# Editing a minibinder against a type-4 uracil-DNA glycosylase

The starting design is a 75-residue minibinder that rests its first and third helices against a helical patch of a type-4 uracil-DNA glycosylase from Betaproteobacteria.

Target sequence: MLSRDDVYKELGIAPAWRLRDTASEARAPVCGWEQLSDAVAHCTRCRLAATRTQGVLGVGDREADWLVVGEAPGADEDRLGEPFVGKAGKLLDAMLASIGIARGDNVYITNVLKSRPPGNRDPEADEVAACMPYLLAQIDLVKPKLILALGRFAAQSLLATDAALGSLRGRVHSFQNIPLVVTYHPAYLLRNLPDKARAWEDLCLARRTIQRL

Starting binder: DDDDDDDDYDYSAASFLMDIAKSRSGLREEDGISEEEIREALENASIPENREFLDAVAAGDGEAAKAIVREALGR

Predicted starting complex, target first:
Amino acid sequence: MLSRDDVYKELGIAPAWRLRDTASEARAPVCGWEQLSDAVAHCTRCRLAATRTQGVLGVGDREADWLVVGEAPGADEDRLGEPFVGKAGKLLDAMLASIGIARGDNVYITNVLKSRPPGNRDPEADEVAACMPYLLAQIDLVKPKLILALGRFAAQSLLATDAALGSLRGRVHSFQNIPLVVTYHPAYLLRNLPDKARAWEDLCLARRTIQRL
Amino acid sequence: DDDDDDDDYDYSAASFLMDIAKSRSGLREEDGISEEEIREALENASIPENREFLDAVAAGDGEAAKAIVREALGR
Repeated sequence: MLSRDDVYKELGIAPAWRLRDTASEARAPVCGWEQLSDAVAHCTRCRLAATRTQGVLGVGDREADWLVVGEAPGADEDRLGEPFVGKAGKLLDAMLASIGIARGDNVYITNVLKSRPPGNRDPEADEVAACMPYLLAQIDLVKPKLILALGRFAAQSLLATDAALGSLRGRVHSFQNIPLVVTYHPAYLLRNLPDKARAWEDLCLARRTIQRL
Repeated sequence: DDDDDDDDYDYSAASFLMDIAKSRSGLREEDGISEEEIREALENASIPENREFLDAVAAGDGEAAKAIVREALGR
């Protein structure tokens, strides 16, 4: 749906060529990490800016083959400025390790929302819409070989669907020609032991998928 | 509280896989392999070997599951 230029316009970031050349509308394809980080840090695009401690952009290898996308920062993430640092984050690290990958080693981790919803409530549709351009810019910059979507909000946002999480698991989807695999959010898995087995099946599917590329 | 649970729970690949094994009906203490031995096997085995083990547990094949653990431990 959104073109690269549309994403950059929604972020309020000028294409790089505008900063160096005013004679042509020739498009530079990349907003820099510095501009993106600054945009998230100063963002007021949705109501969450008024209640968060800080924006939480992402963590890890900015040239990773694996992009891991969750829902939103929780309290610990909001305080520390890094995604997935609480119990759910520890479980995520264990899950990634179970298929031989690790945070910061060919993995970049982020969320659909860069701002914590108060009380850790579910994201609202207008918050997702306002924040989604940052995720699209990150995908552009990281250029991953596979996206691992964690939970309903990440999966539905990236696939532009209202389909239930269970119907989205077990298949390899495509986002802008990048394979995308859906699994459960680790916060859910902390309380749902039987679904850890299903999550591991999803992780193995993702691993097989990236290995065949 | 939750912090005490974190101290007891080892957030590792082996613990994640062990939780999966425990959720399946094929893993039993009377099979003669301790939880500690299974965790050690899971920690040292390859991903395909861990998948084979978890499949055996899901099938209720305790003898196959034991054999896989013992092979991974060199026993």

Binder helix 1 lays Phe16, Leu17 and Ile20 around the target's Trp200, and Leu54 joins them from helix 3. Binder Ile47 sits against target Ile99 and Arg207, while Tyr11, in a binder loop, leans on target Lys90 and Leu91. Salt bridges link binder Asp6 to target Lys87, binder Asp19 to target Lys196, and binder Arg24 and Arg51 to target Glu201.

Every structure and binding effect described here is computed, and none is measured.

## 1. Glutamine in place of Tyr11, valine in place of Arg24

This mutant is predicted to bind far worse than the start, which stays as the parent sequence, the design that further edits build on. Tyr11 offers a broad ring to target Lys90 and Leu91, whereas glutamine only grazes Asp93, Ala94 and Ala97. Valine, at another loop position, gives up the salt bridge to target Glu201. New packing by binder Tyr9 and Phe16 against target Leu91 evidently fails to compensate. Either edit could be responsible.

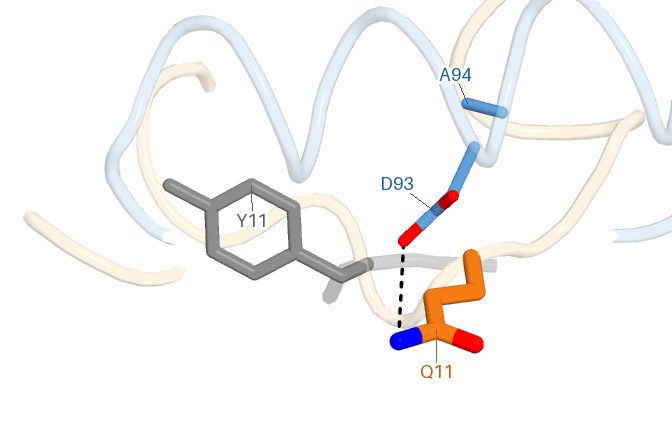
Glutamine in place of Tyr11, with the old binder laid onto the new pose, the old side chain gray, the new one orange, and target Asp93 and Ala94 blue. Throughout, dashed lines are the polar contacts of just the one model drawn; the text goes by what most predictions agree on, which may be fewer bonds.

## 2. Histidine in place of Tyr9, glycine in place of Arg51

The pair underperforms badly in silico and is dropped. In the parent sequence, loop residue Tyr9 just brushes target Lys196, while Arg51 pairs with target Glu201 near the like-charged Arg208. The mutant cannot be placed reliably, so its contacts are unknown. Glycine removes a side chain and tends to loosen helices, a plausible cost in helix 3, though the histidine may contribute.

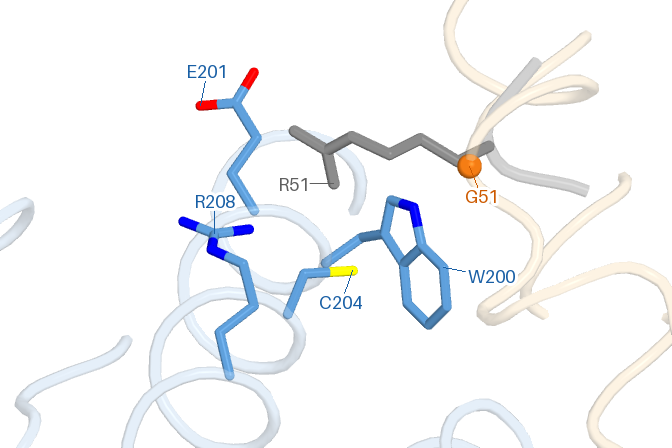
Glycine in place of Arg51, shown with target Trp200, Glu201, Cys204 and Arg208.

## 3. Leucine in place of Arg24

Predicted binding is essentially unchanged, and the parent sequence keeps its arginine. Leucine trades the salt bridge with target Glu201 for a glancing contact with Ala197, so that bridge appears dispensable. This makes the loss of Tyr11 the likelier problem in mutant 1, although valine and leucine need not behave alike.

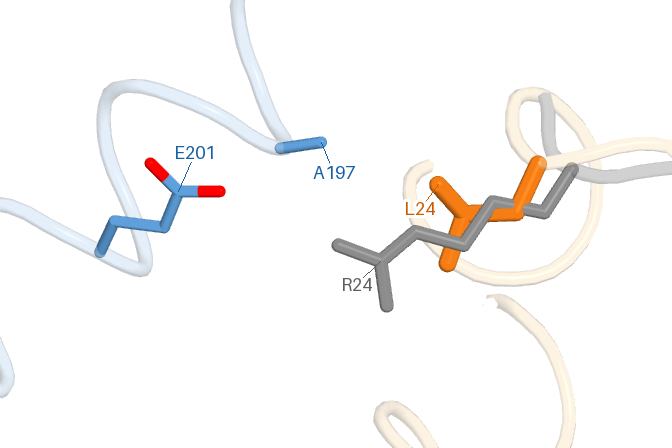
Leucine in place of Arg24, near target Ala197 and Glu201.

## 4. Valine in place of Ile47

This mutant outperforms the start in silico and becomes the parent sequence. Both side chains are hydrophobic and beta-branched, and both reach from helix 3 to target Ile99 and Arg207. Valine is one carbon smaller and may fit more comfortably, but the unchanged contacts do not explain the gain.

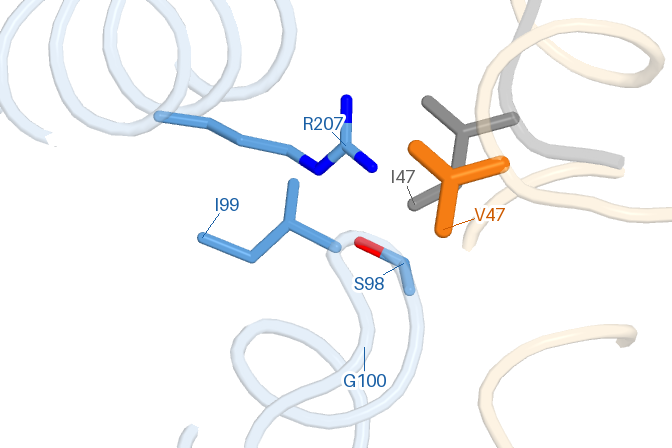
Valine in place of Ile47, beside target Ser98, Ile99, Gly100 and Arg207.

## 5. Isoleucine in place of Leu17, asparagine in place of Leu54

Binding is predicted to be much worse, so both leucines stay. They approach target Trp200 from different helices, with Leu17 also meeting target Ser98, and the mutant finds no dependable pose. Asparagine puts a polar amide where a greasy side chain covers the indole ring. Isoleucine stays hydrophobic but branches closer to the backbone. Either could spoil the fit around the tryptophan.

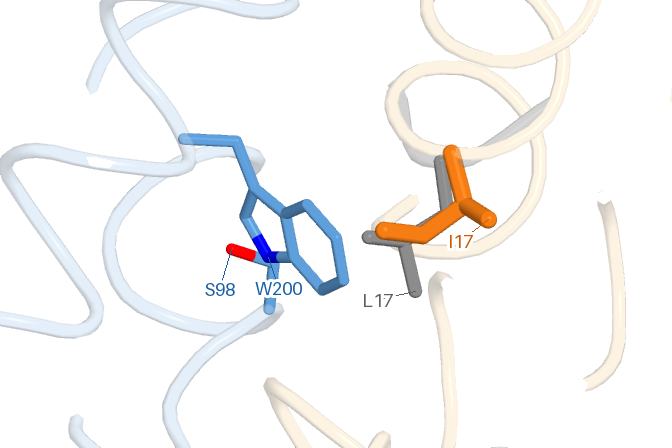
Isoleucine in place of Leu17, with target Ser98 and Trp200.

## 6. Lysine in place of Phe16, methionine in place of Arg24

In silico, this combination falls far below the parent sequence and is discarded. Phe16 normally nestles among target Met95, Ser98, Lys196, Trp200 and Leu203, and Arg24 pairs with target Glu201. How the mutant docks is uncertain. Since position 24 tolerates leucine, suspicion falls on the lysine, which would bring a positive charge into a largely nonpolar site beside target Lys196.

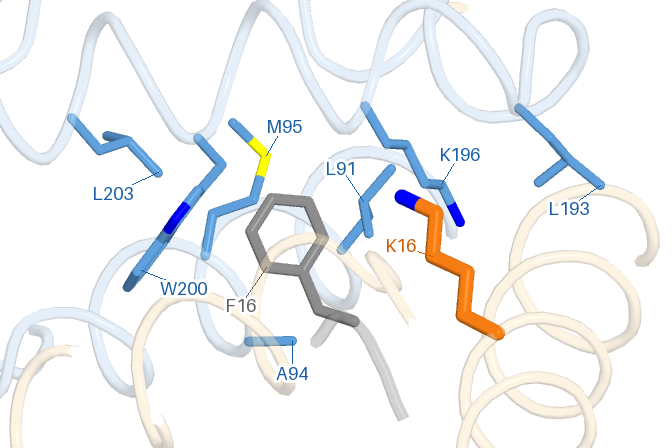
Lysine in place of Phe16, laid onto the earlier design's pose, among target residues including Met95, Lys196, Trp200 and Leu203.

## 7. Isoleucine in place of Leu17, lysine in place of Ile20

The mutant is predicted to bind far worse, and neither edit is kept. Ile20 lies against target Lys196, Ala197 and Trp200, about one helical turn from Leu17. No trustworthy pose emerges after the edits. Burying lysine next to another lysine is probably costly, but isoleucine at 17 also appears in mutant 5 and could be hurting both.

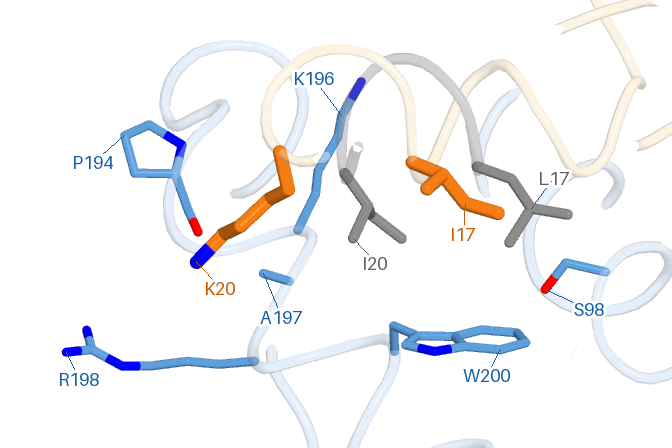
Lysine in place of Ile20 and isoleucine in place of Leu17, laid onto the earlier design's pose, near target Ser98, Lys196, Ala197 and Trp200.

## 8. Glutamate in place of Asp6, proline in place of Asp19

Together these edits underperform by a wide margin in silico, leaving the parent sequence as it is. There, loop residue Asp6 now only skims target Lys87, while Asp19 rests against target Lys196 and forms a salt bridge with it. The mutant's placement is unresolved. Glutamate preserves charge, so proline is the likelier culprit: it removes the acid and breaks a backbone hydrogen bond in helix 1, between Phe16 and Ile20.

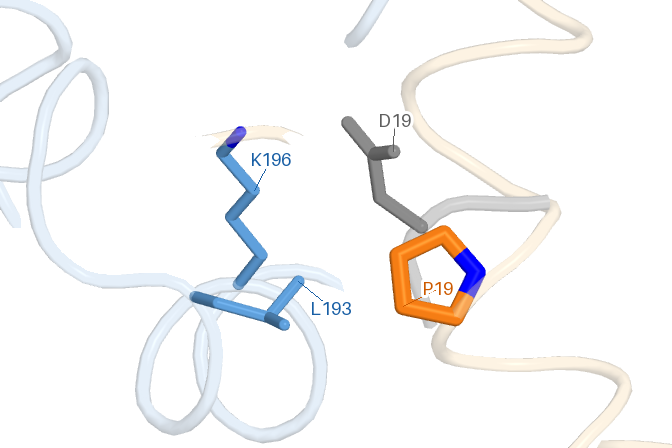
Proline in place of Asp19, beside target Leu193 and Lys196.

## 9. Alanine in place of Val47

With this single edit the binder is predicted to bind much worse, so valine stays. Val47 reaches target Ile99 and Arg207, whereas alanine keeps no consistent contact with the target. Alanine favors helices, which makes lost packing the natural explanation. Position 47 seems to have a preferred size, with isoleucine workable, valine better and a lone methyl group too short.

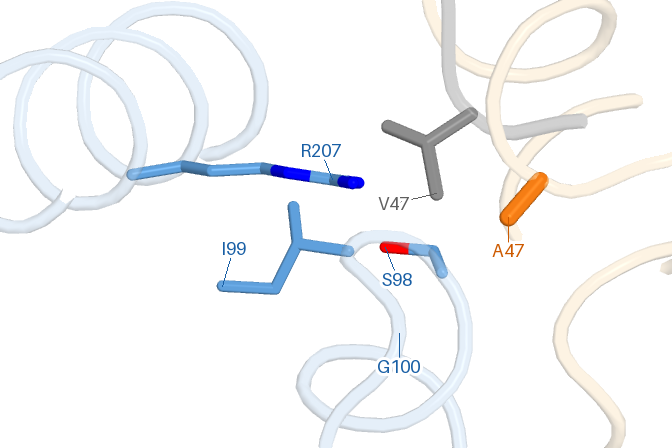
Alanine in place of Val47, with target Ser98, Ile99, Gly100 and Arg207.

## 10. Lysine in place of Asp6, leucine in place of Pro48

The parent sequence far outperforms this mutant in silico and is retained. Asp6 and the helix 3 residue Pro48 make only light contact with target Lys87 and Arg207 respectively, and the mutant has no well-defined pose. A positive charge near Lys87 could be repelled, but such faint contacts do not readily explain so large a loss.

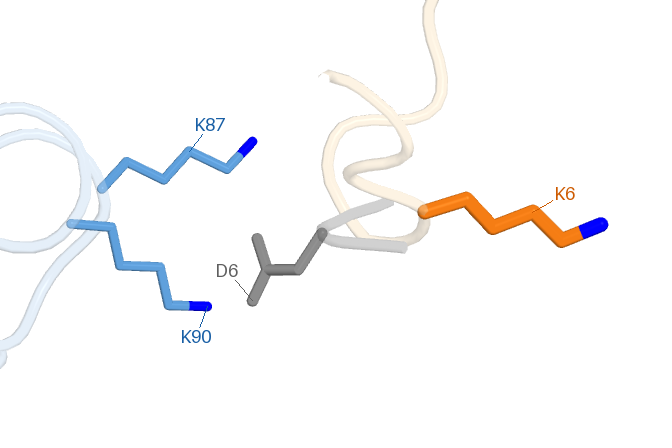
Lysine in place of Asp6, laid onto the earlier design's pose, near target Lys87 and Lys90.

## 11. Glutamate in place of Pro48, aspartate in place of Arg51

This mutant is about level with the parent sequence in silico and is not adopted. Glu48 turns a marginal contact with target Arg207 into a salt bridge. Arg51, which in the parent sequence lies on target Trp200 and Cys204 near Arg208, gives way to an aspartate that touches Trp200 and hydrogen-bonds to it. The edits may each be neutral or may cancel. Either way, arginine at 51 seems replaceable in this setting.

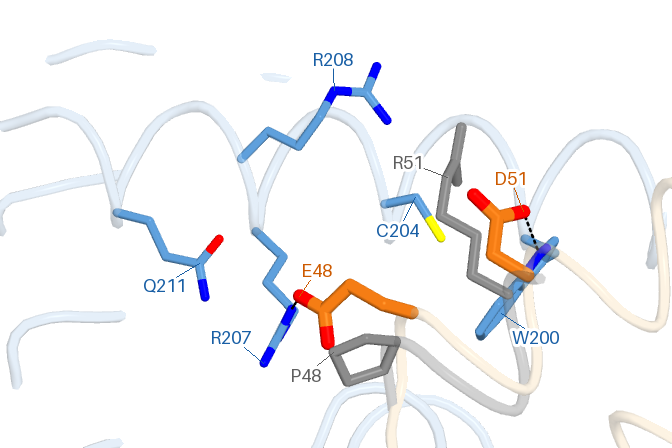
Aspartate in place of Arg51 and glutamate in place of Pro48, with target Trp200, Cys204, Arg207 and Arg208.

## 12. Tyrosine in place of Asp4

The edit makes no appreciable difference to predicted binding, and aspartate stays. Position 4 lies in the binder's acidic N-terminal loop, where neither side chain holds a lasting target contact. An aromatic ring presumably adds little without a surface to settle on.

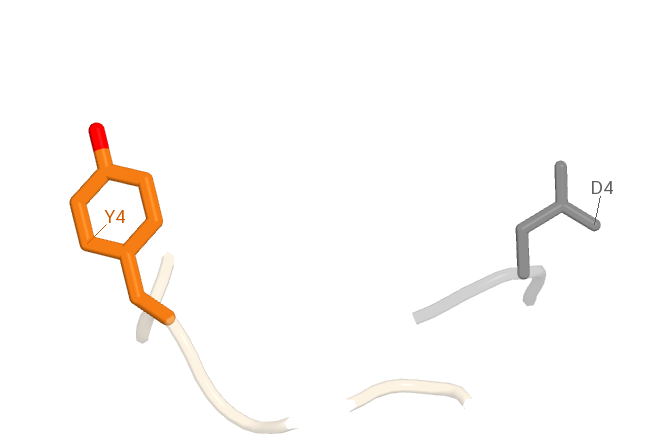
Tyrosine in place of Asp4, with the old binder laid onto the new pose and no target residue close enough to draw.

## 13. Methionine in place of Asp31, aspartate in place of Pro48

This mutant is predicted to bind better, and both edits join Val47 in the parent sequence. Asp48 forms a salt bridge with target Arg207, which proline hardly reaches. Loop position 31 has no stable target contact before or after. Elsewhere, binder Arg24 loses its bridge to target Glu201, and binder Arg51 no longer sits near the positive target Arg208.

The new ion pair and reduced repulsion offer a reasonable explanation. However, neither edit is tested alone, and a similar bridge in mutant 11 comes with no net gain.

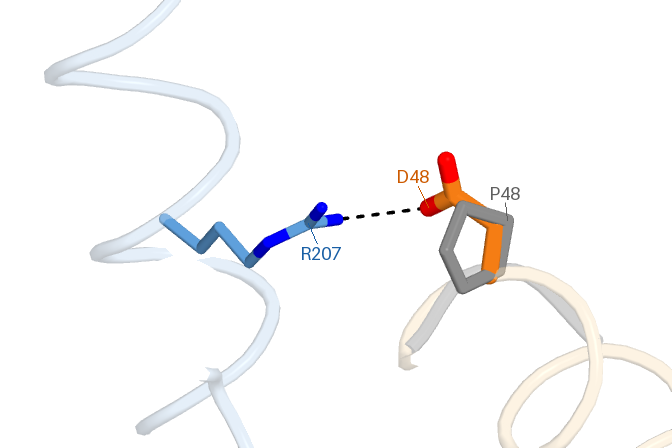
Aspartate in place of Pro48, beside target Arg207.

## 14. Proline in place of both Val47 and Asp48

The double proline mutant underperforms in silico and is set aside. Pro47 still meets target Ile99 but lets go of Arg207. Restoring Pro48 removes the salt bridge to that same arginine, and binder Arg51 is again close to target Arg208. A weaker hold on Arg207 probably matters, and adjacent prolines may also distort helix 3.

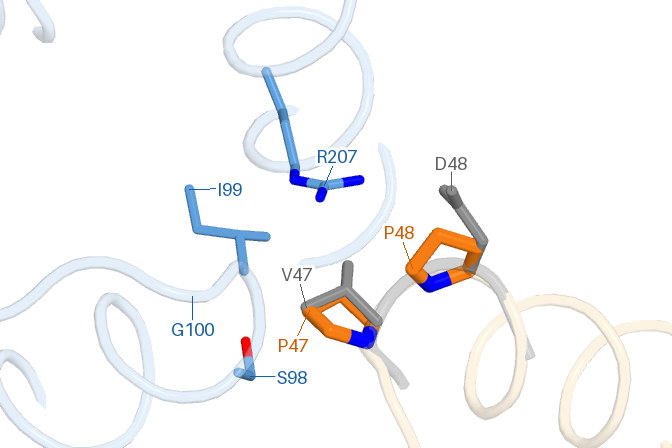
Proline in place of both Val47 and Asp48, with target Ser98, Ile99, Gly100 and Arg207.

## 15. Isoleucine in place of Ser23

Predicted binding gets worse, so serine remains. From helix 1, Ser23 tucks against target Leu193, while isoleucine contacts Pro194 and Ala197 instead. The bulkier, branched side chain may sit awkwardly here, suggesting that added hydrophobic surface helps only where its shape fits.

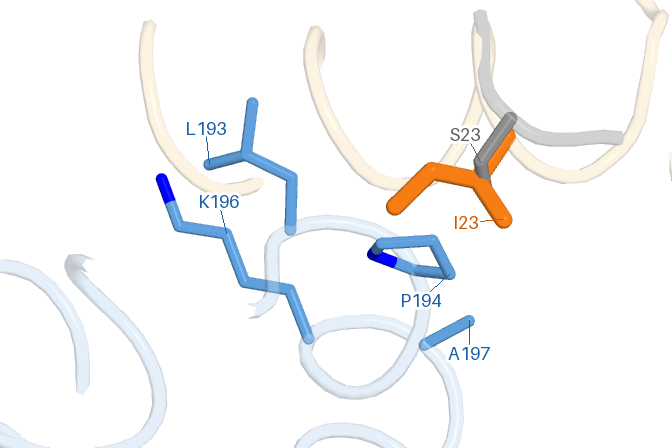
Isoleucine in place of Ser23, near target Leu193, Pro194, Lys196 and Ala197.

## 16. Glutamate in place of Asp2, valine in place of Ala13

This pair underperforms the parent sequence in silico and is not carried forward. Neither acid at loop position 2 engages the target consistently. In helix 1, valine keeps alanine's contacts with target Ala97 and Ser98, but binder Phe16 loses its packing against target Trp200, while binder Tyr9 gains a hydrogen bond to target Lys196. Extra bulk at 13 may nudge the helix out of position, though that edit is not isolated.

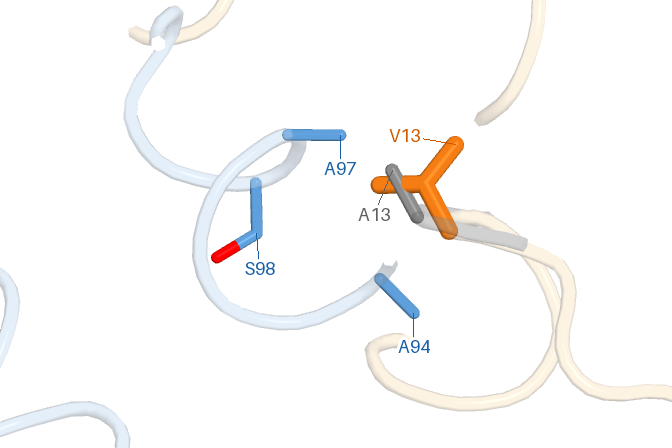
Valine in place of Ala13, with target Ala94, Ala97 and Ser98.

## The resulting design and what the target favors

The best design is mutant 13, with methionine in place of Asp31, valine in place of Ile47 and aspartate in place of Pro48. It is predicted to bind far better than the start, with a confidently modelled interface.

Final binder: DDDDDDDDYDYSAASFLMDIAKSRSGLREEMGISEEEIREALENASVDENREFLDAVAAGDGEAAKAIVREALGR

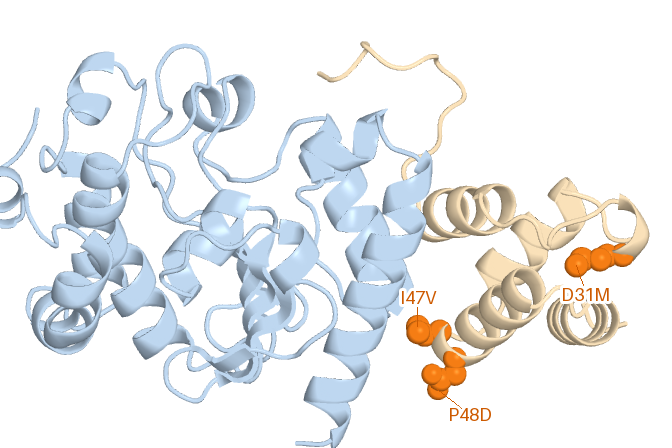
The whole final complex, with the target pale blue, the binder pale orange and the side chains that differ from the start as orange spheres.

The predictions favor a hydrophobic cluster around target Trp200, built from binder Phe16, Leu17, Ile20 and Leu54, with an aromatic Tyr11 against target Lys90 and Leu91. Support for those positions comes from contacts and paired edits. The clearest single-position preference is for valine at 47, against target Ile99 and Arg207. Around this core, the favored design keeps small side chains at 13 and 23 and acids at 19 and 48, facing target Lys196 and Arg207. Binder positions 4 and 24 look more forgiving.

The same predictions argue against charged or polar residues in the hydrophobic cluster, new prolines or glycines in the contacting helices, added bulk at 13 or 23, and trimming position 47 until it no longer reaches the target.